The target is a homing endonuclease LAGLIDADG domain-containing protein from Mycobacteriaceae.

Target sequence: MPLPQHGPGRKHSRTIALGPWRQDLVDQATEDFLRGLIHSDGCRVIANDRGVASIRYHFTNRSEDILGLFTDALDNLDIPWTRSTKYVVSIYRKAATARLDEFIGPKR

Starting minibinder sequence: SVGAVIPILKYIYPLMLAGFGSKSVLNGAEYMINTLIRKMPKYSNEIKEFLRLFKEYKKGKKPDEKKMKNILKKLERKANQ

Modelled complex:
């Protein structure tokens, strides 16, 4: 199935249609953006899952637009998330929280 | 690579305005700017000035849109030399 291209075949104005090294910088900037969001309005908790500790991240915001910036950034890094409440996005899959642990770091 | 700095900064400026009153978005944008300073030493003076203006905005001052846009134009000229 052919994917439609944005723009009529010239692809000008696309900032992410670049080589692998440019994508690497975009990924690092996305990680930094997420780090700022989680450090400001997020938390990392250890849940008791039937006697086994599991890591979870939560991000809370009353603005749907800001929640969308958060989930878009996660999507760009292929990190799955769940909308756990109207104002909360959560990350609970083991591989996803391990990925966040690579760059979030301690709050502050 | 110069080709990524300018698009990232051009993306950050609307985030700054959209993040009006949002500490989370502004902190995220600031972390992005600091990464660019570290990764792009050739342009660090210009990016540091952008960061200085961004921090004034974070403290509640009106955004200096003209100066920020002029920094982006200066970066574009350096990138095209």
């Amino acid at each position: 199935m052919p994917l439609p291209q944005h723009g009529p075949g010239r692809k000008h104005s696309r900032t992410i249609a670049l080589g692998p090294w440019r994508q690497d910088l975009v990924d690092q900037a996305t990680e930094d953006f997420l780090r700022g969001l989680i450090h400001s309005d997020g938390c990392r908790v250890i849940a008791n899952d039937r006697g086994v500790a599991s890591i979870r991240y939560h991000f809370t915001n009353r603005s749907e637009d800001i929640l969308g910036l958060f989930t878009d950034a996660l999507d760009n890094l292929d990190i799955p998330w769940t909308r756990s409440t109207k104002y909360v996005v959560s990350i609970y899959r083991k591989a996803a929280t391990a990925r966040l642990d690579e760059f979030i770091g301690p709050k502050r | 690579s110069v080709g990524a700095v300018i698009p990232i900064l051009k993306y950050i400026y609307p985030l700054m305005l959209a993040g009006f009153g949002s500490k989370s978005v502004l902190n995220g944008a600031e972390y992005m700017i600091n990464t660019l300073i570290r990764k792009m030493p050739k342009y660090s003076n210009e990016i540091k000035e952008f960061l200085r203006l961004f921090k004034e905005y974070k403290k509640g001052k009106k955004p200096d849109e003209k100066k920020m846009k002029n920094i982006l134009k200066k970066l574009e000229r350096k990138a095209n030399q």

None of these binders has been made or assayed; all structures and binding effects are predictions.

The first design carries T35S, which is predicted to be strongly beneficial. In the binder's second helix, Thr35 hydrogen-bonds to target Asp32, and the smaller serine keeps that bond while fitting against the aspartate. Binder Met32 also meets Asp32, and binder Tyr31 gains a hydrogen bond to target His39. Binder Asn27 trades its bond to target Ser40 for the Gly36 backbone, and some packing is lost elsewhere. Removing the methyl group may let the helix settle more comfortably. This design becomes the baseline, the running best on which further swaps are made and judged.

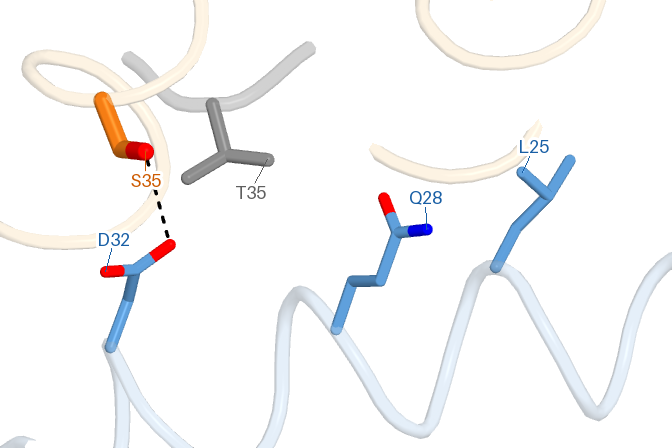
T35S beside target Leu25, Gln28 and Asp32, with the old side chain in gray, the new one in orange and target residues in blue. Throughout, dashed lines are the polar contacts of just the one model drawn; the text goes by what most predictions agree on, which may be fewer bonds.

Together, V2I, P7R and F20Y are predicted to be beneficial. In the binder's first helix, Arg7 grazes target Val26, whereas Pro7 has no stable contact. Binder position 2 and loop position 20 lack a steady partner before and after, while binder Asn27 returns from the target's Gly36 backbone to Ser40. Replacing a proline could regularize the helix, but no swap can be credited individually. All three enter the baseline.

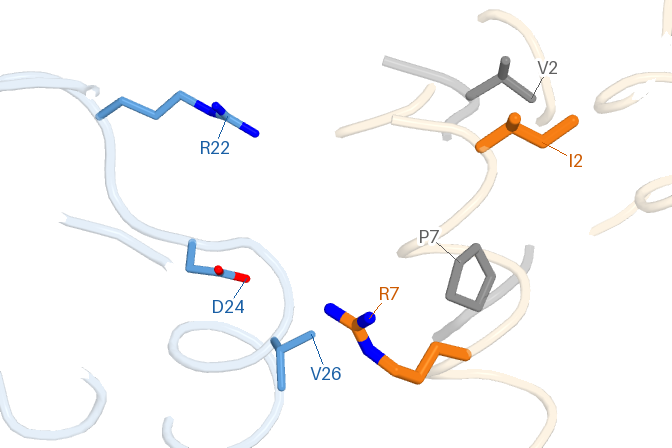
P7R and V2I, with target Arg22, Asp24 and Val26.

The next design combines I8M with Y31I and is predicted to be strongly deleterious. In the baseline, binder Ile8 rests on target Ala29, while binder Tyr31 lies across target Asp32, Arg35 and Gly36 and hydrogen-bonds to His39. The variant cannot be placed reliably on the target. Isoleucine lacks both the ring and the hydroxyl of tyrosine, a plausible cost, although the methionine may also contribute.

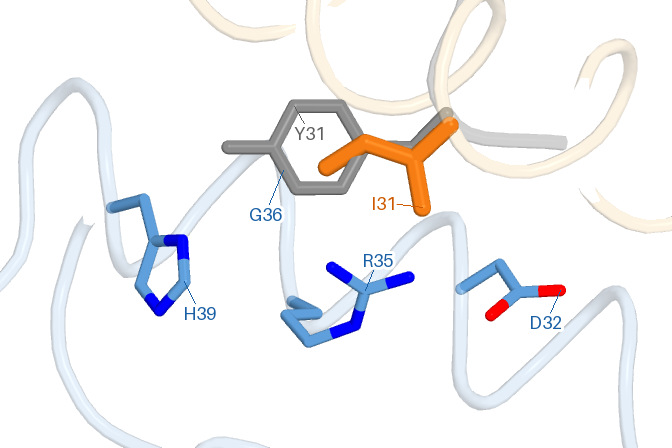
Y31I overlaid on the baseline pose, with target Asp32, Arg35, Gly36 and His39.

A design with S1I, I8A and S22Y is also predicted to be strongly deleterious. The binder's loop residues Ser1 and Ser22 lie at the fringe of the interface, brushing target Leu25 and Ile66, respectively. The swaps enlarge both and shorten the side chain that reaches target Ala29. No dependable binding mode emerges, so the effects of added bulk and lost packing remain unresolved, and the baseline stands.

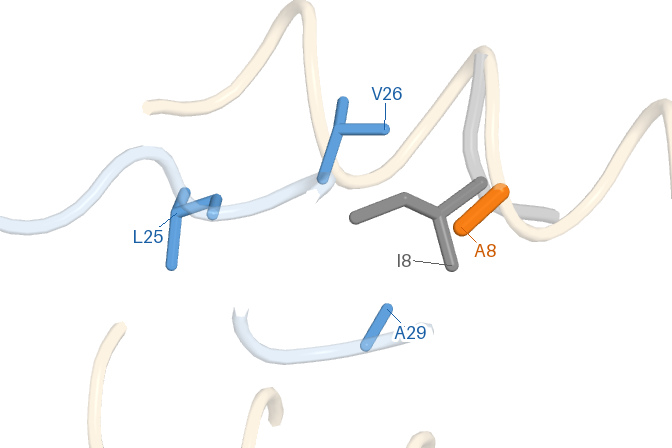
I8A overlaid on the baseline pose, with target Leu25, Val26 and Ala29.

L51Y and K58R, both in the binder's third helix, are jointly predicted to be beneficial. Neither position holds a target contact with either side chain. Elsewhere, binder Arg7, Tyr11 and Tyr20 gain packing against target Val26, Phe33 and Asp65, respectively, while binder Ser24 leaves target Phe59 and binder Lys39 loses a salt bridge to target Asp32. The benefit is presumably indirect, perhaps through an adjustment of the helical bundle. Both swaps are carried forward.

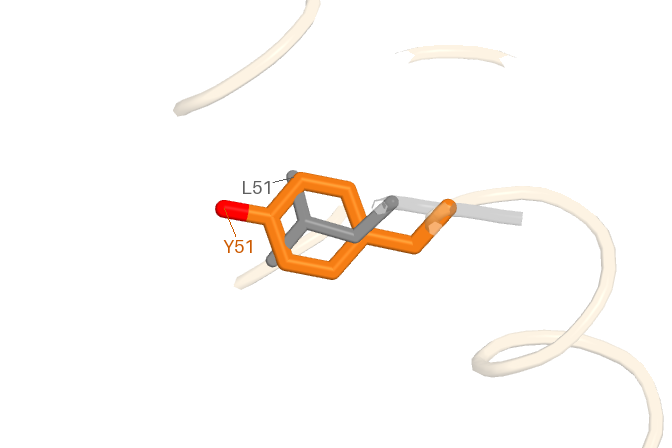
L51Y, with no target residue near enough to be shown.

On its own, L15V is predicted to be strongly deleterious. Leu15, in the binder's first helix, spans a hydrophobic patch formed by target Phe33 and Leu69, whereas valine reaches only Phe33. Binder Arg7 and Tyr11 also lose their contacts with target Val26 and Phe33. The patch appears to need the reach of leucine as well as its nonpolar character, and Leu15 stays.

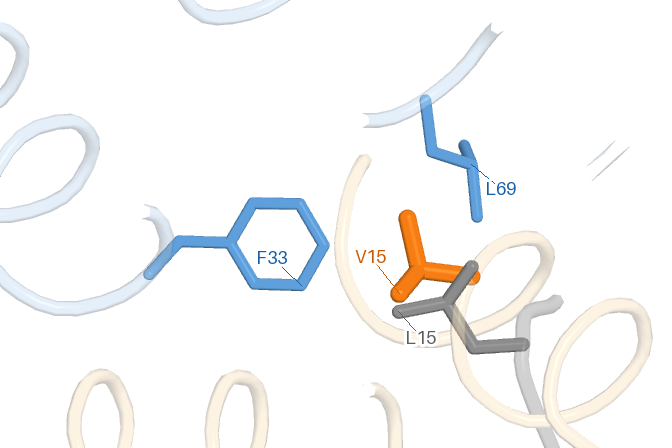
L15V, with target Phe33 and Leu69.

At the binder's N-terminus, S1L is predicted to be strongly deleterious. Ser1 lies against target Trp21 in this baseline, and leucine does the same. Binder Ile8 gains target Val26, but binder Arg7, Tyr11 and Tyr20 lose their packing with target Val26, Phe33 and Asp65. The local contact does not explain the result, which may instead reflect these more distant losses. The swap is dropped.

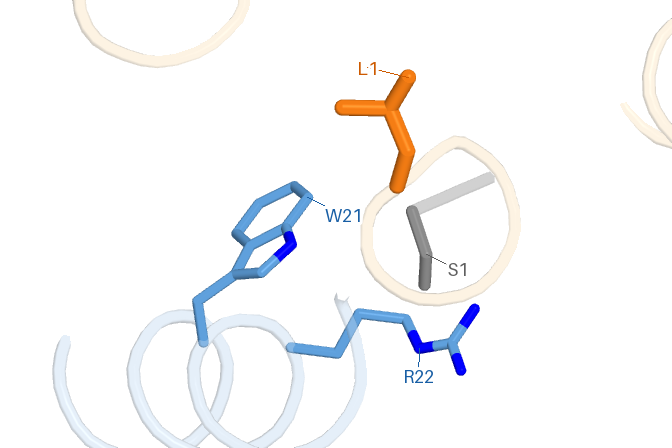
S1L, with target Trp21 and Arg22.

Pairing L15R with Y31W is predicted to be strongly deleterious, and the design has no reliable placement on the target. Arginine brings a charge to the position facing the target's nonpolar Phe33 and Leu69. Tryptophan keeps an aromatic surface where tyrosine covers target Asp32, Arg35 and Gly36, but it is larger and has no hydroxyl to offer His39. Either swap could be responsible, and neither is kept.

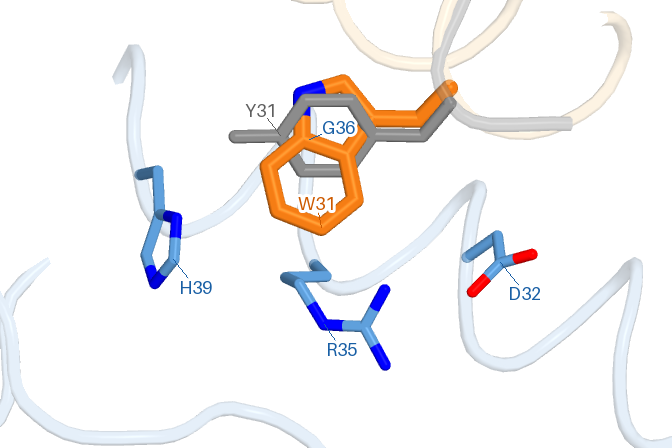
Y31W, with target Asp32, Arg35, Gly36 and His39.

The charge reversal K69E is predicted to be neutral. This position in the binder's fourth helix has no persistent target contact as lysine or glutamate, which is consistent with its indifference to the change. The baseline retains Lys69.

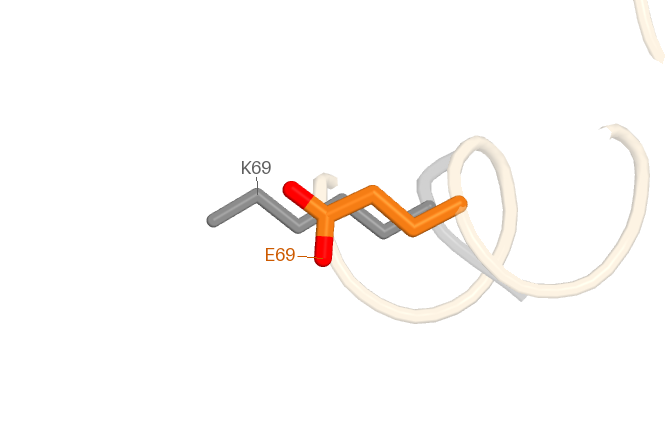
K69E, with no target residue within drawing range.

In the binder's second helix, G28P is predicted to be strongly deleterious. Gly28 lightly meets target Asp32, Phe33, Gly36 and Leu37, and the proline variant yields no trustworthy complex. Having no side chain, glycine lets helices approach closely, so added bulk probably obstructs the fit. Proline may additionally distort the helix because it cannot donate a backbone hydrogen bond. Glycine remains in place.

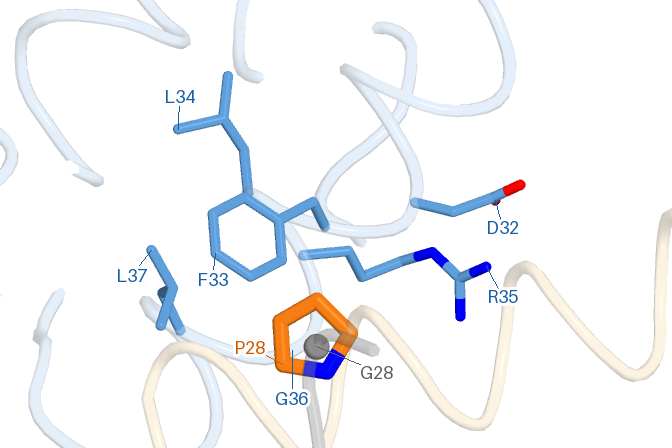
G28P overlaid on the baseline pose, with the target segment from Asp32 to Leu37.

The design bearing N27H and Y31N is predicted to be strongly deleterious. Binder His27 preserves the hydrogen bond to target Ser40 and adds packing and a backbone bond at Gly36. Binder Asn31 contacts target Asp32 and bonds to its backbone, but gives up the tyrosine's interactions with Arg35, Gly36 and His39. Binder Tyr11 and Tyr20 lose packing as well. The new polar contacts seem not to compensate for the lost aromatic surface, though the swaps are not separated. Both are discarded.

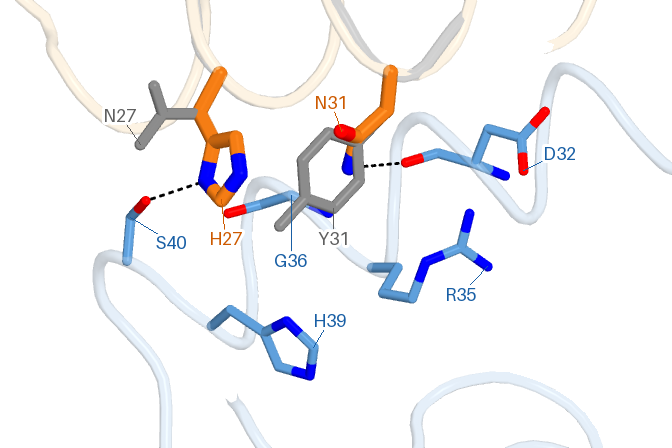
Y31N and N27H, with target Asp32, Arg35, Gly36, His39 and Ser40.

In combination, I8V, S22E and K59S are predicted to be strongly deleterious. Valine at binder position 8 maintains the contact with target Ala29, and position 59, in the binder's third helix, has no steady partner either way. Binder Glu22 engages target Ile66 more fully than serine does, but brings a negative charge close to target Asp41. Repulsion between the carboxylates is a plausible cause. The baseline is unchanged.

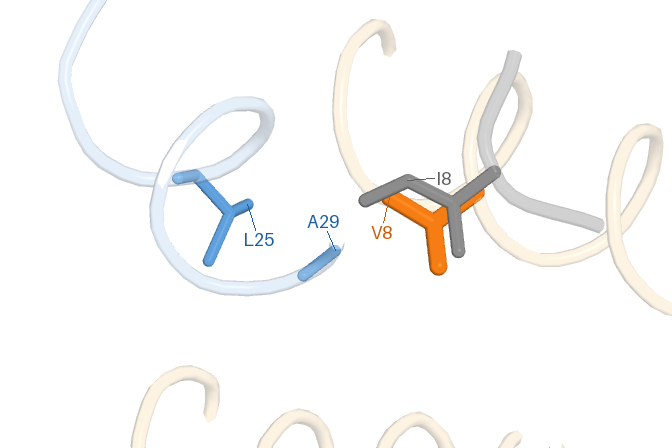
I8V, with target Leu25 and Ala29.

G21K, in the loop between the binder's first two helices, is predicted to be beneficial. Neither glycine nor lysine engages the target consistently, but the neighboring binder Tyr20 adds target Ile66 to its contacts with Asp65 and Leu69. Replacing a flexible glycine may restrict the loop in a way that seats the ring better. Lys21 joins the baseline.

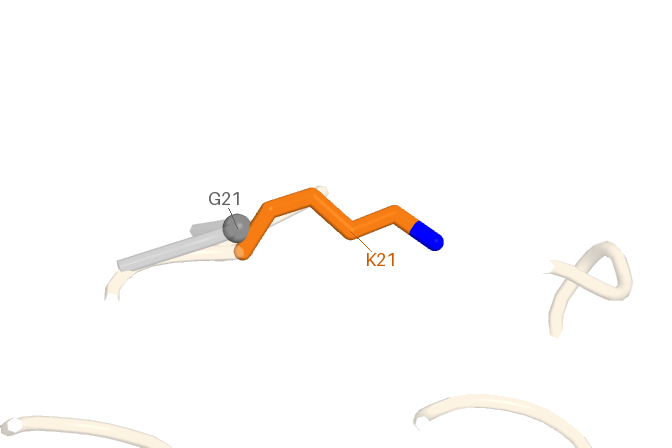
G21K, with no target residue close enough to appear.

The triple swap I8L, L15I and S24D is predicted to be strongly deleterious and leaves the bound arrangement uncertain. In the current baseline, binder Ile8 contacts target Leu25 and Ala29, binder Leu15 contacts target Leu69, and binder Ser24 sits against target Leu37 while hydrogen-bonding to Asp41. Aspartate would replace that donor with a like charge, and the other swaps alter the branching of hydrophobic side chains. Their separate contributions are unknown, and none is adopted.

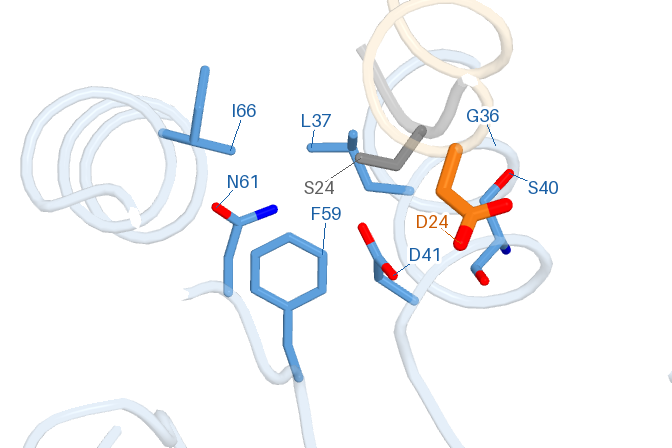
S24D, with nearby target residues including Leu37, Ser40, Asp41 and Ile66.

Made alone, I8V is predicted to be neutral. The shorter binder side chain loses target Leu25 but keeps Ala29, so the extra reach of isoleucine appears dispensable. This suggests that the earlier result for I8V, S22E and K59S arises from the other swaps, most plausibly S22E, although the baselines differ. Ile8 is retained.

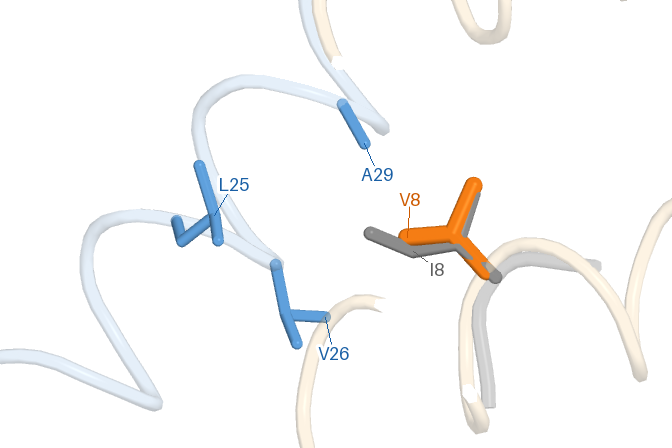
I8V, with target Leu25, Val26 and Ala29.

A design combining G28M, Y31D and K39F is predicted to be strongly deleterious. Binder Met28 presses against target Asp32 and Gly36, while binder Asp31 holds none of the tyrosine's contacts. Binder Phe39 keeps target Leu25 and adds Trp21, but lacks the lysine's hydrogen bond to Gln28. The binder shifts, with its Tyr11 finding target Thr30, Ala73 and Asn76 as its Tyr20 and Ser24 lose packing. Added bulk at position 28 and the missing ring may together unseat the second helix. These swaps are left behind.

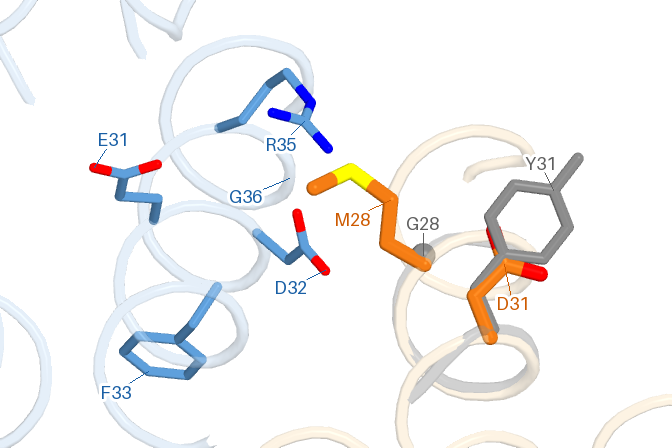
G28M and Y31D, with the baseline binder overlaid on the new pose near target Glu31, Asp32, Phe33, Arg35 and Gly36.

The single swap G28T is predicted to be strongly deleterious. Where binder Gly28 skims target Asp32, Phe33, Gly36 and Leu37, threonine introduces a branched side chain, and no well-defined complex results. Taken with the proline and methionine designs, this points to a shortage of room between the binder and target helices. The baseline keeps its glycine.

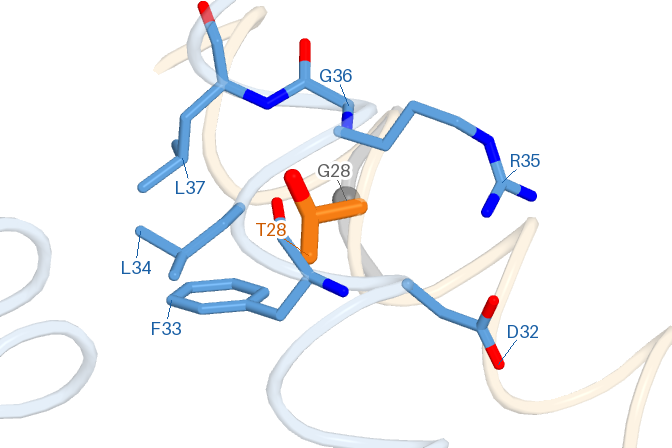
G28T overlaid on the baseline pose, with target residues Asp32 through Leu37.

A4W together with K39N is predicted to be strongly deleterious. In the binder's first helix, tryptophan contacts target Leu25 just as alanine does, gaining no partner for its size. In the second helix, Lys39 lies along target Leu25 and hydrogen-bonds to Gln28, whereas the shorter asparagine only brushes Gln28. Binder Lys23 and Ser24 gain contacts with target Ser40 and Phe59. Crowding at binder position 4 or lost reach at position 39 could outweigh these gains, and the pair is not retained.

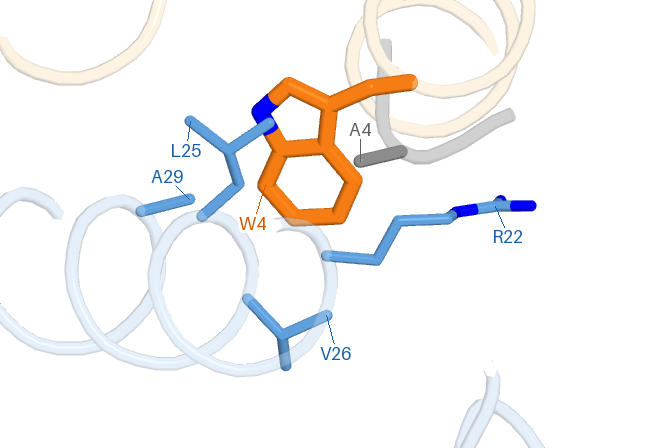
A4W, with target Arg22, Leu25, Val26 and Ala29.

The swap S1E is predicted to be deleterious. Binder Ser1 now rests against target Arg22 and hydrogen-bonds to it. Glutamate, despite its complementary charge, lies against target Trp21 instead, and binder Ser24 loses its packing with target Asp41. Given the leucine result, a small residue seems to suit this terminus, and serine stays.

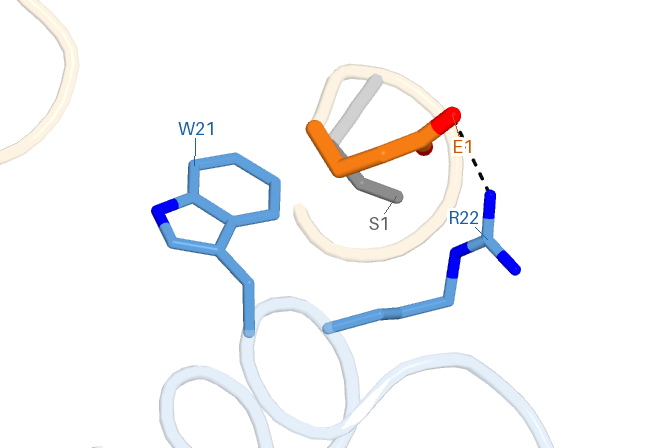
S1E, with target Trp21 and Arg22.

The best design overall carries V2I, P7R, F20Y, G21K, T35S, L51Y and K58R. Relative to the starting binder, this set is predicted to be strongly beneficial, and the interface is modelled with confidence.

Final sequence: SIGAVIRILKYIYPLMLAGYKSKSVLNGAEYMINSLIRKMPKYSNEIKEFYRLFKEYRKGKKPDEKKMKNILKKLERKANQ

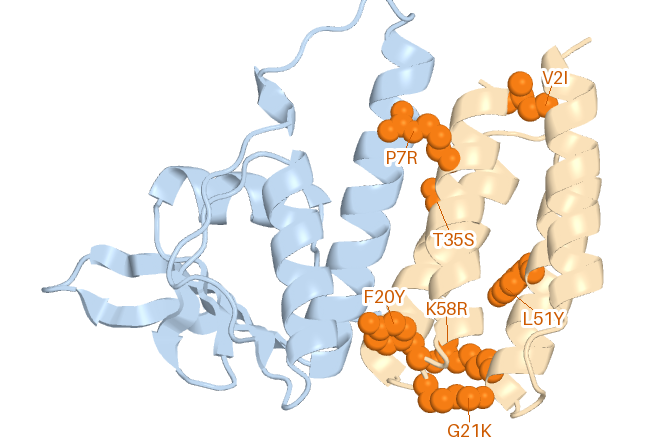
The final complex, with the target in pale blue, the binder in pale orange and side chains that differ from the start as orange spheres.

The predictions favor a binder whose second helix lies close along the target from Asp32 to Asp41. On the binder, this calls for glycine at position 28, tyrosine at 31 to cover target Arg35 and Gly36 and bond to His39, and serine in preference to threonine at 35, opposite target Asp32. Support for Tyr31 comes from its contacts and from designs with several swaps. Binder Ser24, Asn27 and Lys39 supply further hydrogen bonds to target Asp41, Ser40 and Gln28, respectively.

The target's nonpolar Leu25, Ala29, Phe33, Ile66 and Leu69 are covered by binder Ala4, Ile8, Tyr11, Leu15, Tyr20, Val25, Met32, Leu36 and Met40. Binder position 8 accepts valine, whereas position 15 favors the longer leucine. Residues without direct contact also matter, as Lys21 and the Tyr51 and Arg58 pair improve predicted binding. The predictions disfavor adding a side chain at binder position 28, shortening Leu15 or enlarging Ser1. Less conclusively, they also argue against replacing binder Tyr31 or Lys39, and against acidic residues at binder positions 22 and 24, near target Asp41.